The binder covers a surface of a topoisomerase from Oscillospiraceae where a charged loop and its neighbouring strands lie beside helices, mixing acidic and basic side chains with exposed aromatic rings.

Target sequence: MIDRRYNSGEQFVMYSKEEIEAARNTDMVRFLEQHEGFSFKSSDGWLICNEHDSLKINPDRYTWHWYSRNLFGKGAIDWLCKVNGYGFKDAVARLIMRGGEGI

The binder is an antibody Fv, which starts as: VH: QVQLVQSGAEVKKPGASVKVSCKASGYTFTDNYIHWVRQAPGQGLEWIGYISPKRGNAYYNQKFKNRVTMTRDTSTSTAYMELSRLRSEDTAVYYCARGNTKYIGYNFVFDIWGQGTTLTVSS VL: DIQMTQSPSSLSASVGDRVTITCKASQSVTDVGQSYLNWYQQKPGKAPKLLIYAADDLQSGVPSRFSGSGSGTDFTLTISPVQAEDFATYYCQQDYFDVITFGAGTKLELK

Here is the predicted structure of the unmutated complex.
């Protein structure tokens, strides 16, 4: 349950617009460095992942393309959902550190 | 008070180049992005690309990649777009616009536009 | 690139009418509860003006007779009641992928 979601006394978590926006504004590069252990080099305005040379980040818009996996997304919420398999609420929790301990 | 003021109308021949300026005032120039959008006579809006005034890097719509150069001068709060090898199809009004990311995180909303610069390309 | 299809291309209305303008994306521009779709108004000889951002959020200073709705691929701008100053061309715009695209526009004319 905690891997997913819920304990006794727990209720469905609804995040405010401000909380969701804060999670969306997570520094994508710092997040990937900390969460995945990636490092990046700059090339023509893009950041290229050293560990995965098909992974590119636009640091101005936090769009990312992982060409070898045919994945694309925006920001860290999208990464957690599409790459790590998180549900939306759990991804937000992880990024704002609210109750993320039980995931 | 926040505004973008563009350089005046241009008439050019095919094969020439044009450089349009866009001067920002009323906000911190390096806090936001400058986009360029054009509109041919009687047509809709077409996005050309943007420049980060803070970093100086530009990103172009591939349609224009080999013909467009975007630059800026932070000391004058001015962005520039240069389009080379002009064709008659480049006849349009060229707008600069502030791409503001405060509305949708790390996405652009064009909340302030310049007045437009008319470019005519004819023989 | 994501293509944006607006309909109708033009319509006529009287002051006081309710009008609906639609915008359809060739693929979803909504991801995880966030729509990357904006609406602009443009009058002849003038630059576009932001009306709605994020599909349904009203820009500061824009009258509440303008509203936006929709998600995924289908979006709507509603003007109710239409006023004399609303006769203009309206554009939707997406910023989901790296390439920004606009709809071809909808011209609202006085009947």

Heavy-chain residues carry the prefix H:, light-chain residues L:, and target residues none. Numbering runs sequentially along each chain and follows no antibody scheme. Each candidate is made from the template, the best design so far, and compared with it. All structures and binding effects here are computed, and only experiments could confirm them.

## Candidate 1

Q: What does H:Y33D + H:R55S + H:Y106L do to the starting design?

A: It is predicted to be tolerated, and the template stays. H:D33 loses the tyrosine's hydrogen bond and packing with D60, while H:S55 replaces a salt bridge to D60 with a hydrogen bond. H:L106 keeps Y62 and reaches K74 but leaves N25 and R61. New D60 contacts from H:S52 and H:Y59 may offset these losses.

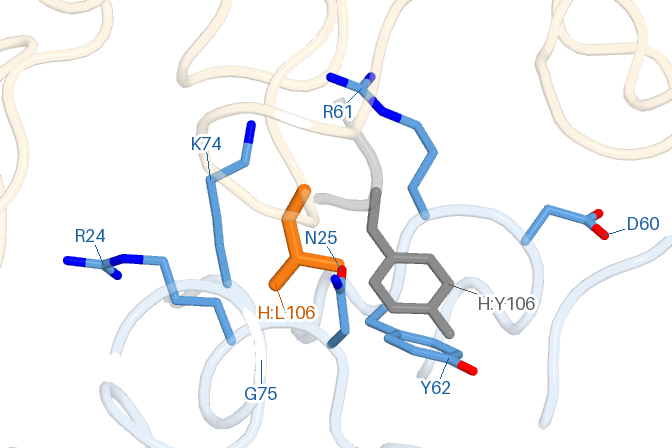
H:Y106L is shown with the old side chain gray, the new one orange, and target residues, including N25, R61, Y62 and K74, blue. Each close-up shows one of several predicted models, with close polar atoms joined by dashes; the text counts only contacts that most of the models share.

## Candidate 2

Q: How does L:F97Q, in CDR-L3, fare?

A: Predicted binding is about the same, so the edit is not kept. Glutamine rests against F72 as phenylalanine does and preserves the backbone hydrogen bond to R61, suggesting that neither contact needs an aromatic ring.

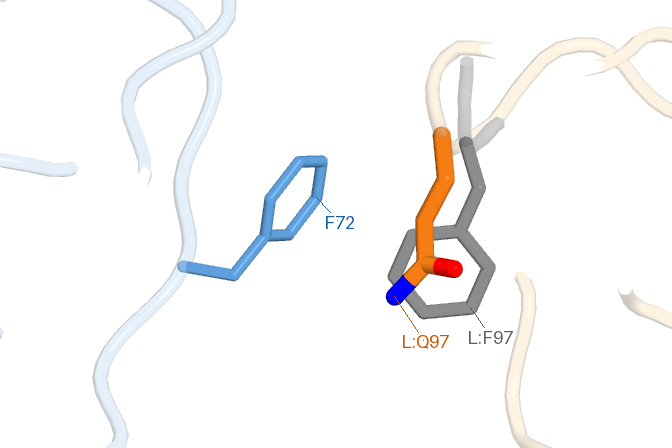
L:F97Q appears beside target F72.

## Candidate 3

Q: What follows from adding a charge to CDR-L1 with L:G33D?

A: The candidate is level with the template by the score and does not replace it. Glycine only grazes R24, whereas aspartate forms a salt bridge with it and lies against F88. Other polar contacts appear, but L:V32 loses its backbone hydrogen bond to R24. That loss, or the cost of stripping water from a charge, may cancel the gain.

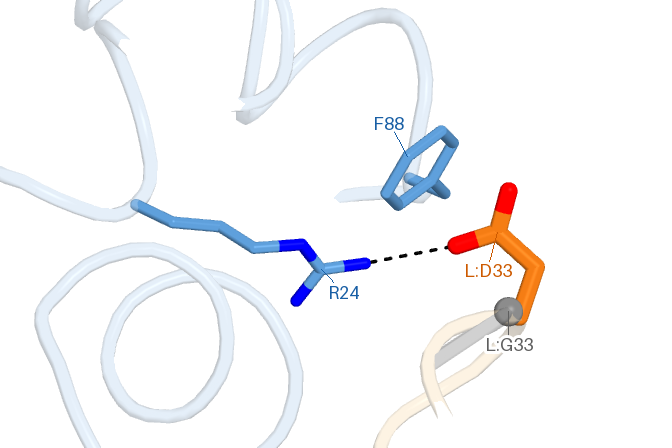
L:G33D is drawn with target R24 and F88.

## Candidate 4

Q: What is the effect of H:Y50G in CDR-H2?

A: The design is predicted to bind more weakly and is dropped. Tyrosine hydrogen-bonds to N58 and packs against D60 and R61, while glycine makes no lasting contact. The ring and hydroxyl probably support this target loop in a way that new light-chain contacts cannot replace.

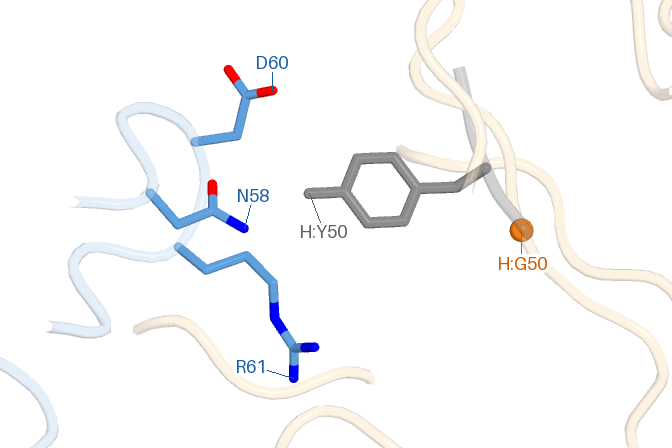
H:Y50G is shown with target N58, D60 and R61.

## Candidate 5

Q: How does H:G105T, in CDR-H3, compare?

A: It is predicted to be tolerated without benefit, leaving the template unchanged. Where glycine merely brushes E21 and N25, threonine hydrogen-bonds to both and packs against R24 and N25. H:Y50 loses its packing with R61, but the contacts do not clearly explain why the additions bring no gain.

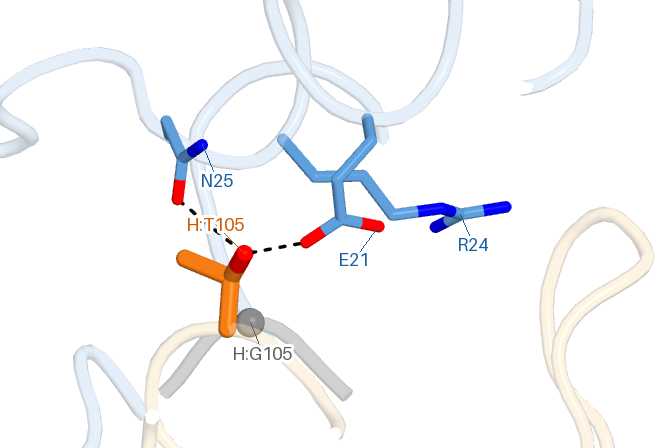
H:G105T appears with target E21, R24 and N25.

## Candidate 6

Q: What happens with H:Y33R + H:Y59R + L:D98W?

A: The combination is predicted to destabilize the complex greatly and is discarded. In the template, H:Y33 engages D60, H:Y59 meets G45 and N58, and L:D98 hydrogen-bonds to R61, T63 and H65. The edited binder cannot be placed reliably, so its contacts are unknown. Added bulk and positive charge near R61 may be responsible, but no single edit can be blamed.

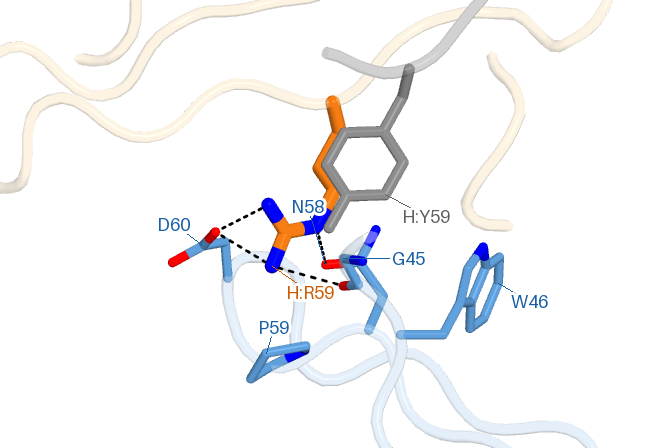
H:Y59R is drawn with target G45, W46, N58, P59 and D60.

## Candidate 7

Q: What does L:D95E + L:Y96I do in CDR-L3?

A: It gives a poorer predicted binder, and the template stands. Glutamate retains the salt bridge to R61, but isoleucine hardly reaches K74, against which tyrosine packs. Heavy-chain hydrogen bonds to D60 and G45 also disappear. Losing a flat ring beside the lysine is a plausible cause, though the edits are not separated.

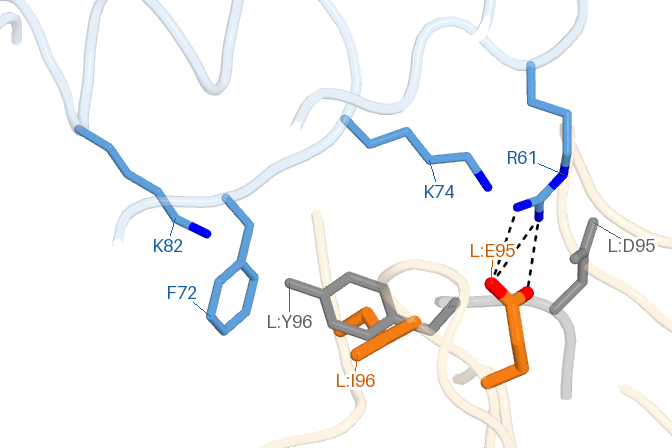
L:D95E + L:Y96I is shown with target R61, F72, K74 and K82.

## Candidate 8

Q: How does the design respond to H:Y103G in CDR-H3?

A: It is predicted to bind more tightly and becomes the template. Both residues only skim E21, so direct contact does not explain the result. Elsewhere, L:D31 gains a salt bridge to R24 and packing with D78, and L:D95 gains a backbone hydrogen bond to R61, while H:Y59 and H:Y106 lose contacts. Glycine may let the loop, and with it the binder, settle differently.

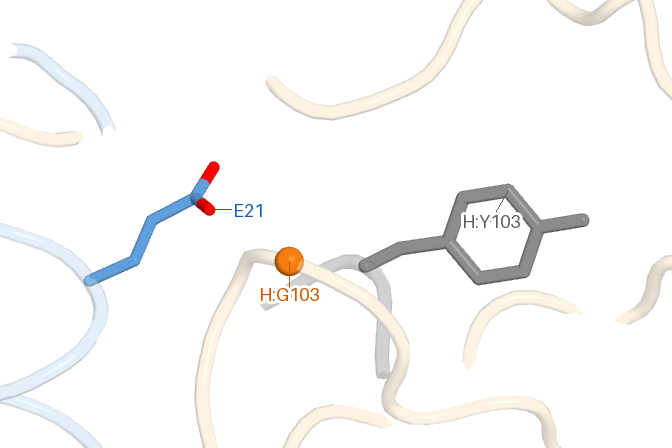
H:Y103G appears near target E21, with the old binder laid onto the new pose.

## Candidate 9

Q: What comes of H:G103E + H:G105V + H:F108L, all in CDR-H3?

A: The result is inferior by the score and is set aside. H:E103 still scarcely meets E21, H:V105 trades a backbone hydrogen bond to N25 for packing, and H:L108 stays against R61. The salt bridge from L:D57 to K17 is lost, and L:D31 switches from R24 to K82. Reduced loop flexibility or an acid near E21 could contribute.

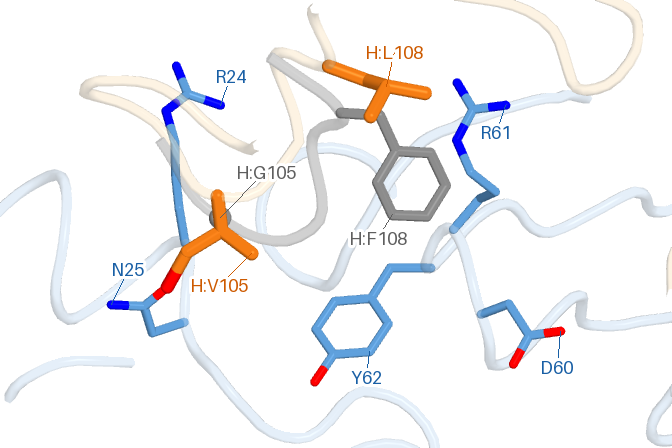
H:G105V + H:F108L is drawn with target R24, N25, D60, R61 and Y62.

## Candidate 10

Q: What does exchanging aromatic rings through L:Y96W do?

A: The edit is predicted to be damaging, so tyrosine stays. In the current template, L:Y96 packs against F72 and K74 and hydrogen-bonds to D78 and K82. Tryptophan keeps only K74, adding a backbone hydrogen bond there. Tyrosine's shape and hydroxyl tip seem better suited to spanning this aromatic and charged patch.

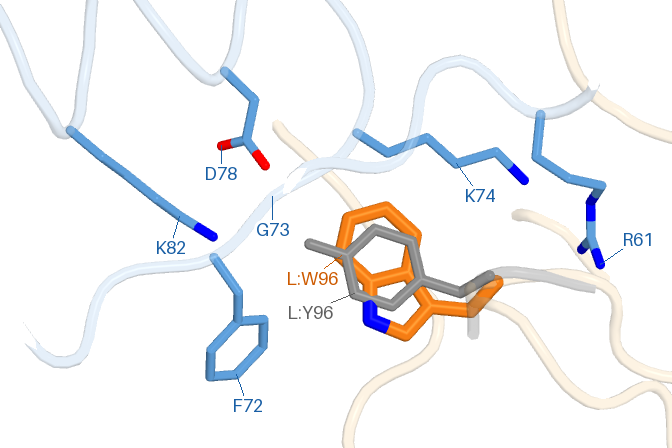
L:Y96W is shown among target residues including F72, K74, D78 and K82.

## Candidate 11

Q: How does H:G105R + L:D31N + L:Y96D fare?

A: It is predicted to bind far more weakly and is not kept. Neither H:R105 nor L:D96 holds a steady contact, which removes the glycine's backbone bond to N25 and all of the tyrosine's interactions. L:N31 replaces a salt bridge to R24 with hydrogen bonds to R24 and D78. Candidate 10 makes the missing tyrosine a likely contributor, though its share is unknown.

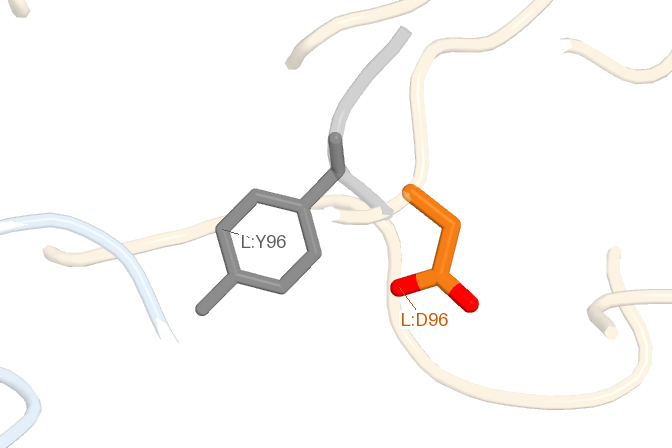
L:Y96D is shown with the old binder laid onto the new pose and no target residue near enough to draw.

## Candidate 12

Q: What is the effect of H:N107D in CDR-H3?

A: This candidate is a poorer predicted binder, and the template remains. Neither asparagine nor aspartate touches the target consistently, and no changes show up elsewhere, so the contacts leave the result unexplained.

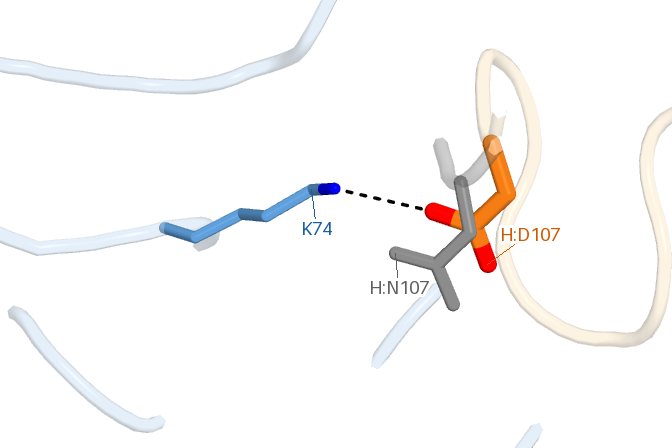
H:N107D is drawn with target K74.

## Candidate 13

Q: What happens with L:D95W in CDR-L3?

A: It is predicted to be severely damaging and is rejected. Aspartate makes backbone hydrogen bonds to R61 and K74; tryptophan keeps the latter but only packs against R61. H:Y33 and H:Y50 also lose their hydrogen bonds to D60. The large ring may shift the target loop relative to the heavy chain.

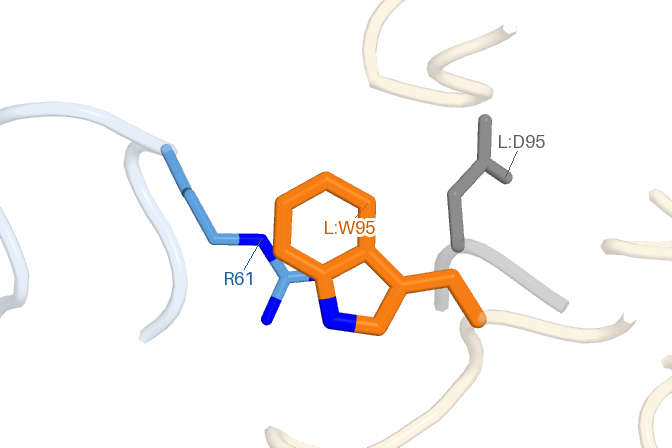
L:D95W appears beside target R61.

## Candidate 14

Q: How does H:Y106N + L:F97Y compare?

A: The pair is predicted to be neutral and is not carried forward. H:N106 gives up the tyrosine's packing with R61 and Y62, while L:Y97 preserves the contacts with R61 and F72. New packing of H:F108 against D60 and L:V32 against I77 may compensate.

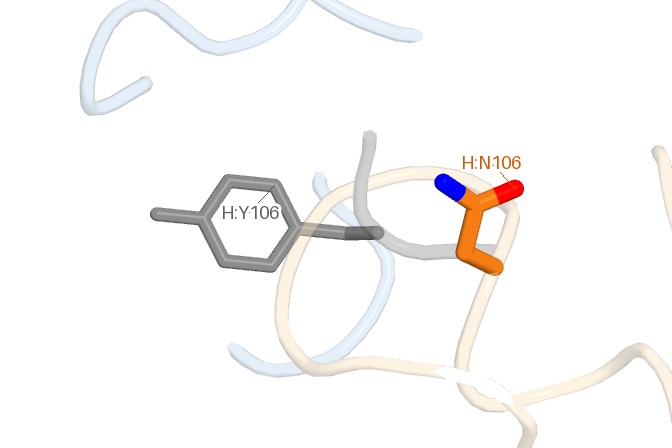
H:Y106N is shown with the old binder overlaid on the new pose and no target residue within drawing range.

## Candidate 15

Q: What does H:G105I + L:D31S + L:Q34L do?

A: The design is predicted to bind far more tightly and becomes the template. H:I105 keeps the backbone hydrogen bond to N25 and adds packing there. L:S31 gives up the salt bridge to R24 but hydrogen-bonds to both R24 and D78, removing a negative charge from beside D78. L:L34 lies against R24 as glutamine does. Relieved repulsion and added nonpolar contact may both help, but no edit is tested alone.

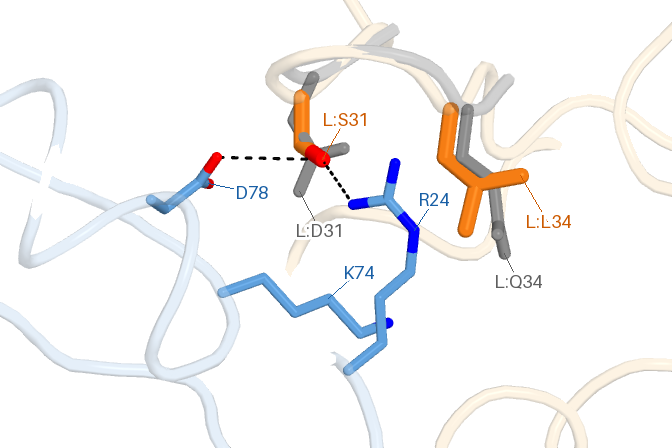
L:D31S + L:Q34L is drawn with target R24, K74 and D78.

## Candidate 16

Q: What follows from H:Y33L + H:N107D?

A: The pair is predicted to stabilize the complex and is adopted. In CDR-H1, H:L33 keeps the packing against D60 without the hydrogen bond, and H:D107 now grazes D60. Elsewhere in CDR-H3, H:K102 gains a backbone hydrogen bond to N25, H:I104 meets R61 and H:I105 meets K74, which may outweigh lost light-chain bonds to D78 and T63. Since H:N107D alone is inferior by the score on an earlier template, either its effect depends on context or H:Y33L more than compensates.

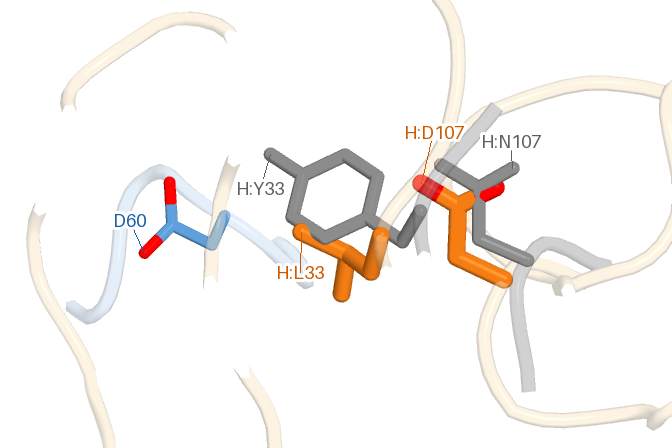
H:Y33L + H:N107D appears with target D60.

## The resulting design

Candidate 16 is the best overall and a far better predicted binder than the start, with a confidently modelled interface. It carries H:Y33L + H:Y103G + H:G105I + H:N107D + L:D31S + L:Q34L.

Final sequence: VH: QVQLVQSGAEVKKPGASVKVSCKASGYTFTDNLIHWVRQAPGQGLEWIGYISPKRGNAYYNQKFKNRVTMTRDTSTSTAYMELSRLRSEDTAVYYCARGNTKGIIYDFVFDIWGQGTTLTVSS VL: DIQMTQSPSSLSASVGDRVTITCKASQSVTSVGLSYLNWYQQKPGKAPKLLIYAADDLQSGVPSRFSGSGSGTDFTLTISPVQAEDFATYYCQQDYFDVITFGAGTKLELK

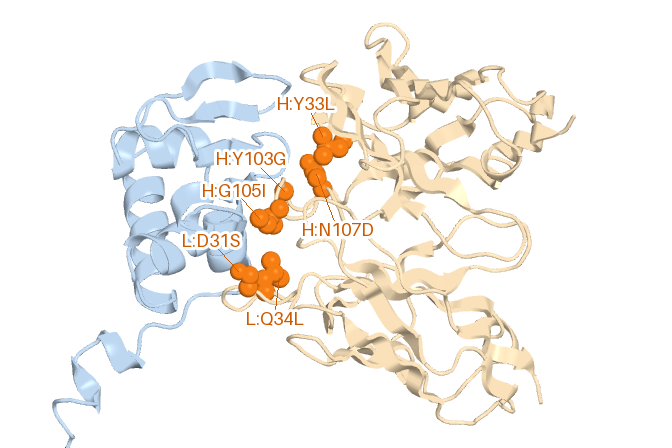
The whole final complex shows the target in pale blue, the binder in pale orange, and side chains that differ from the start as orange spheres.

## What this target wants

Around the target's N58, D60 and R61, the predictions favor tyrosine at H:50 and the compact aspartate at L:95, with H:L33, H:I104 and H:F108 supplying nonpolar packing in the final model. Across F72, K74 and K82, they favor the ring and hydroxyl of L:Y96.

Near the helices, they favor glycine at H:103 and, as a group, a small neutral hydrogen-bonding residue at L:31 beside D78, leucine at L:34 against R24, and isoleucine at H:105 against N25. Positions L:97 and H:106 appear permissive, and extra polar contacts from L:33 or H:105 bring no predicted gain.

The predictions argue against removing the H:Y50 side chain, placing a bulky ring at L:95, replacing L:Y96, or combining arginines at H:33 and H:59 with tryptophan at L:98.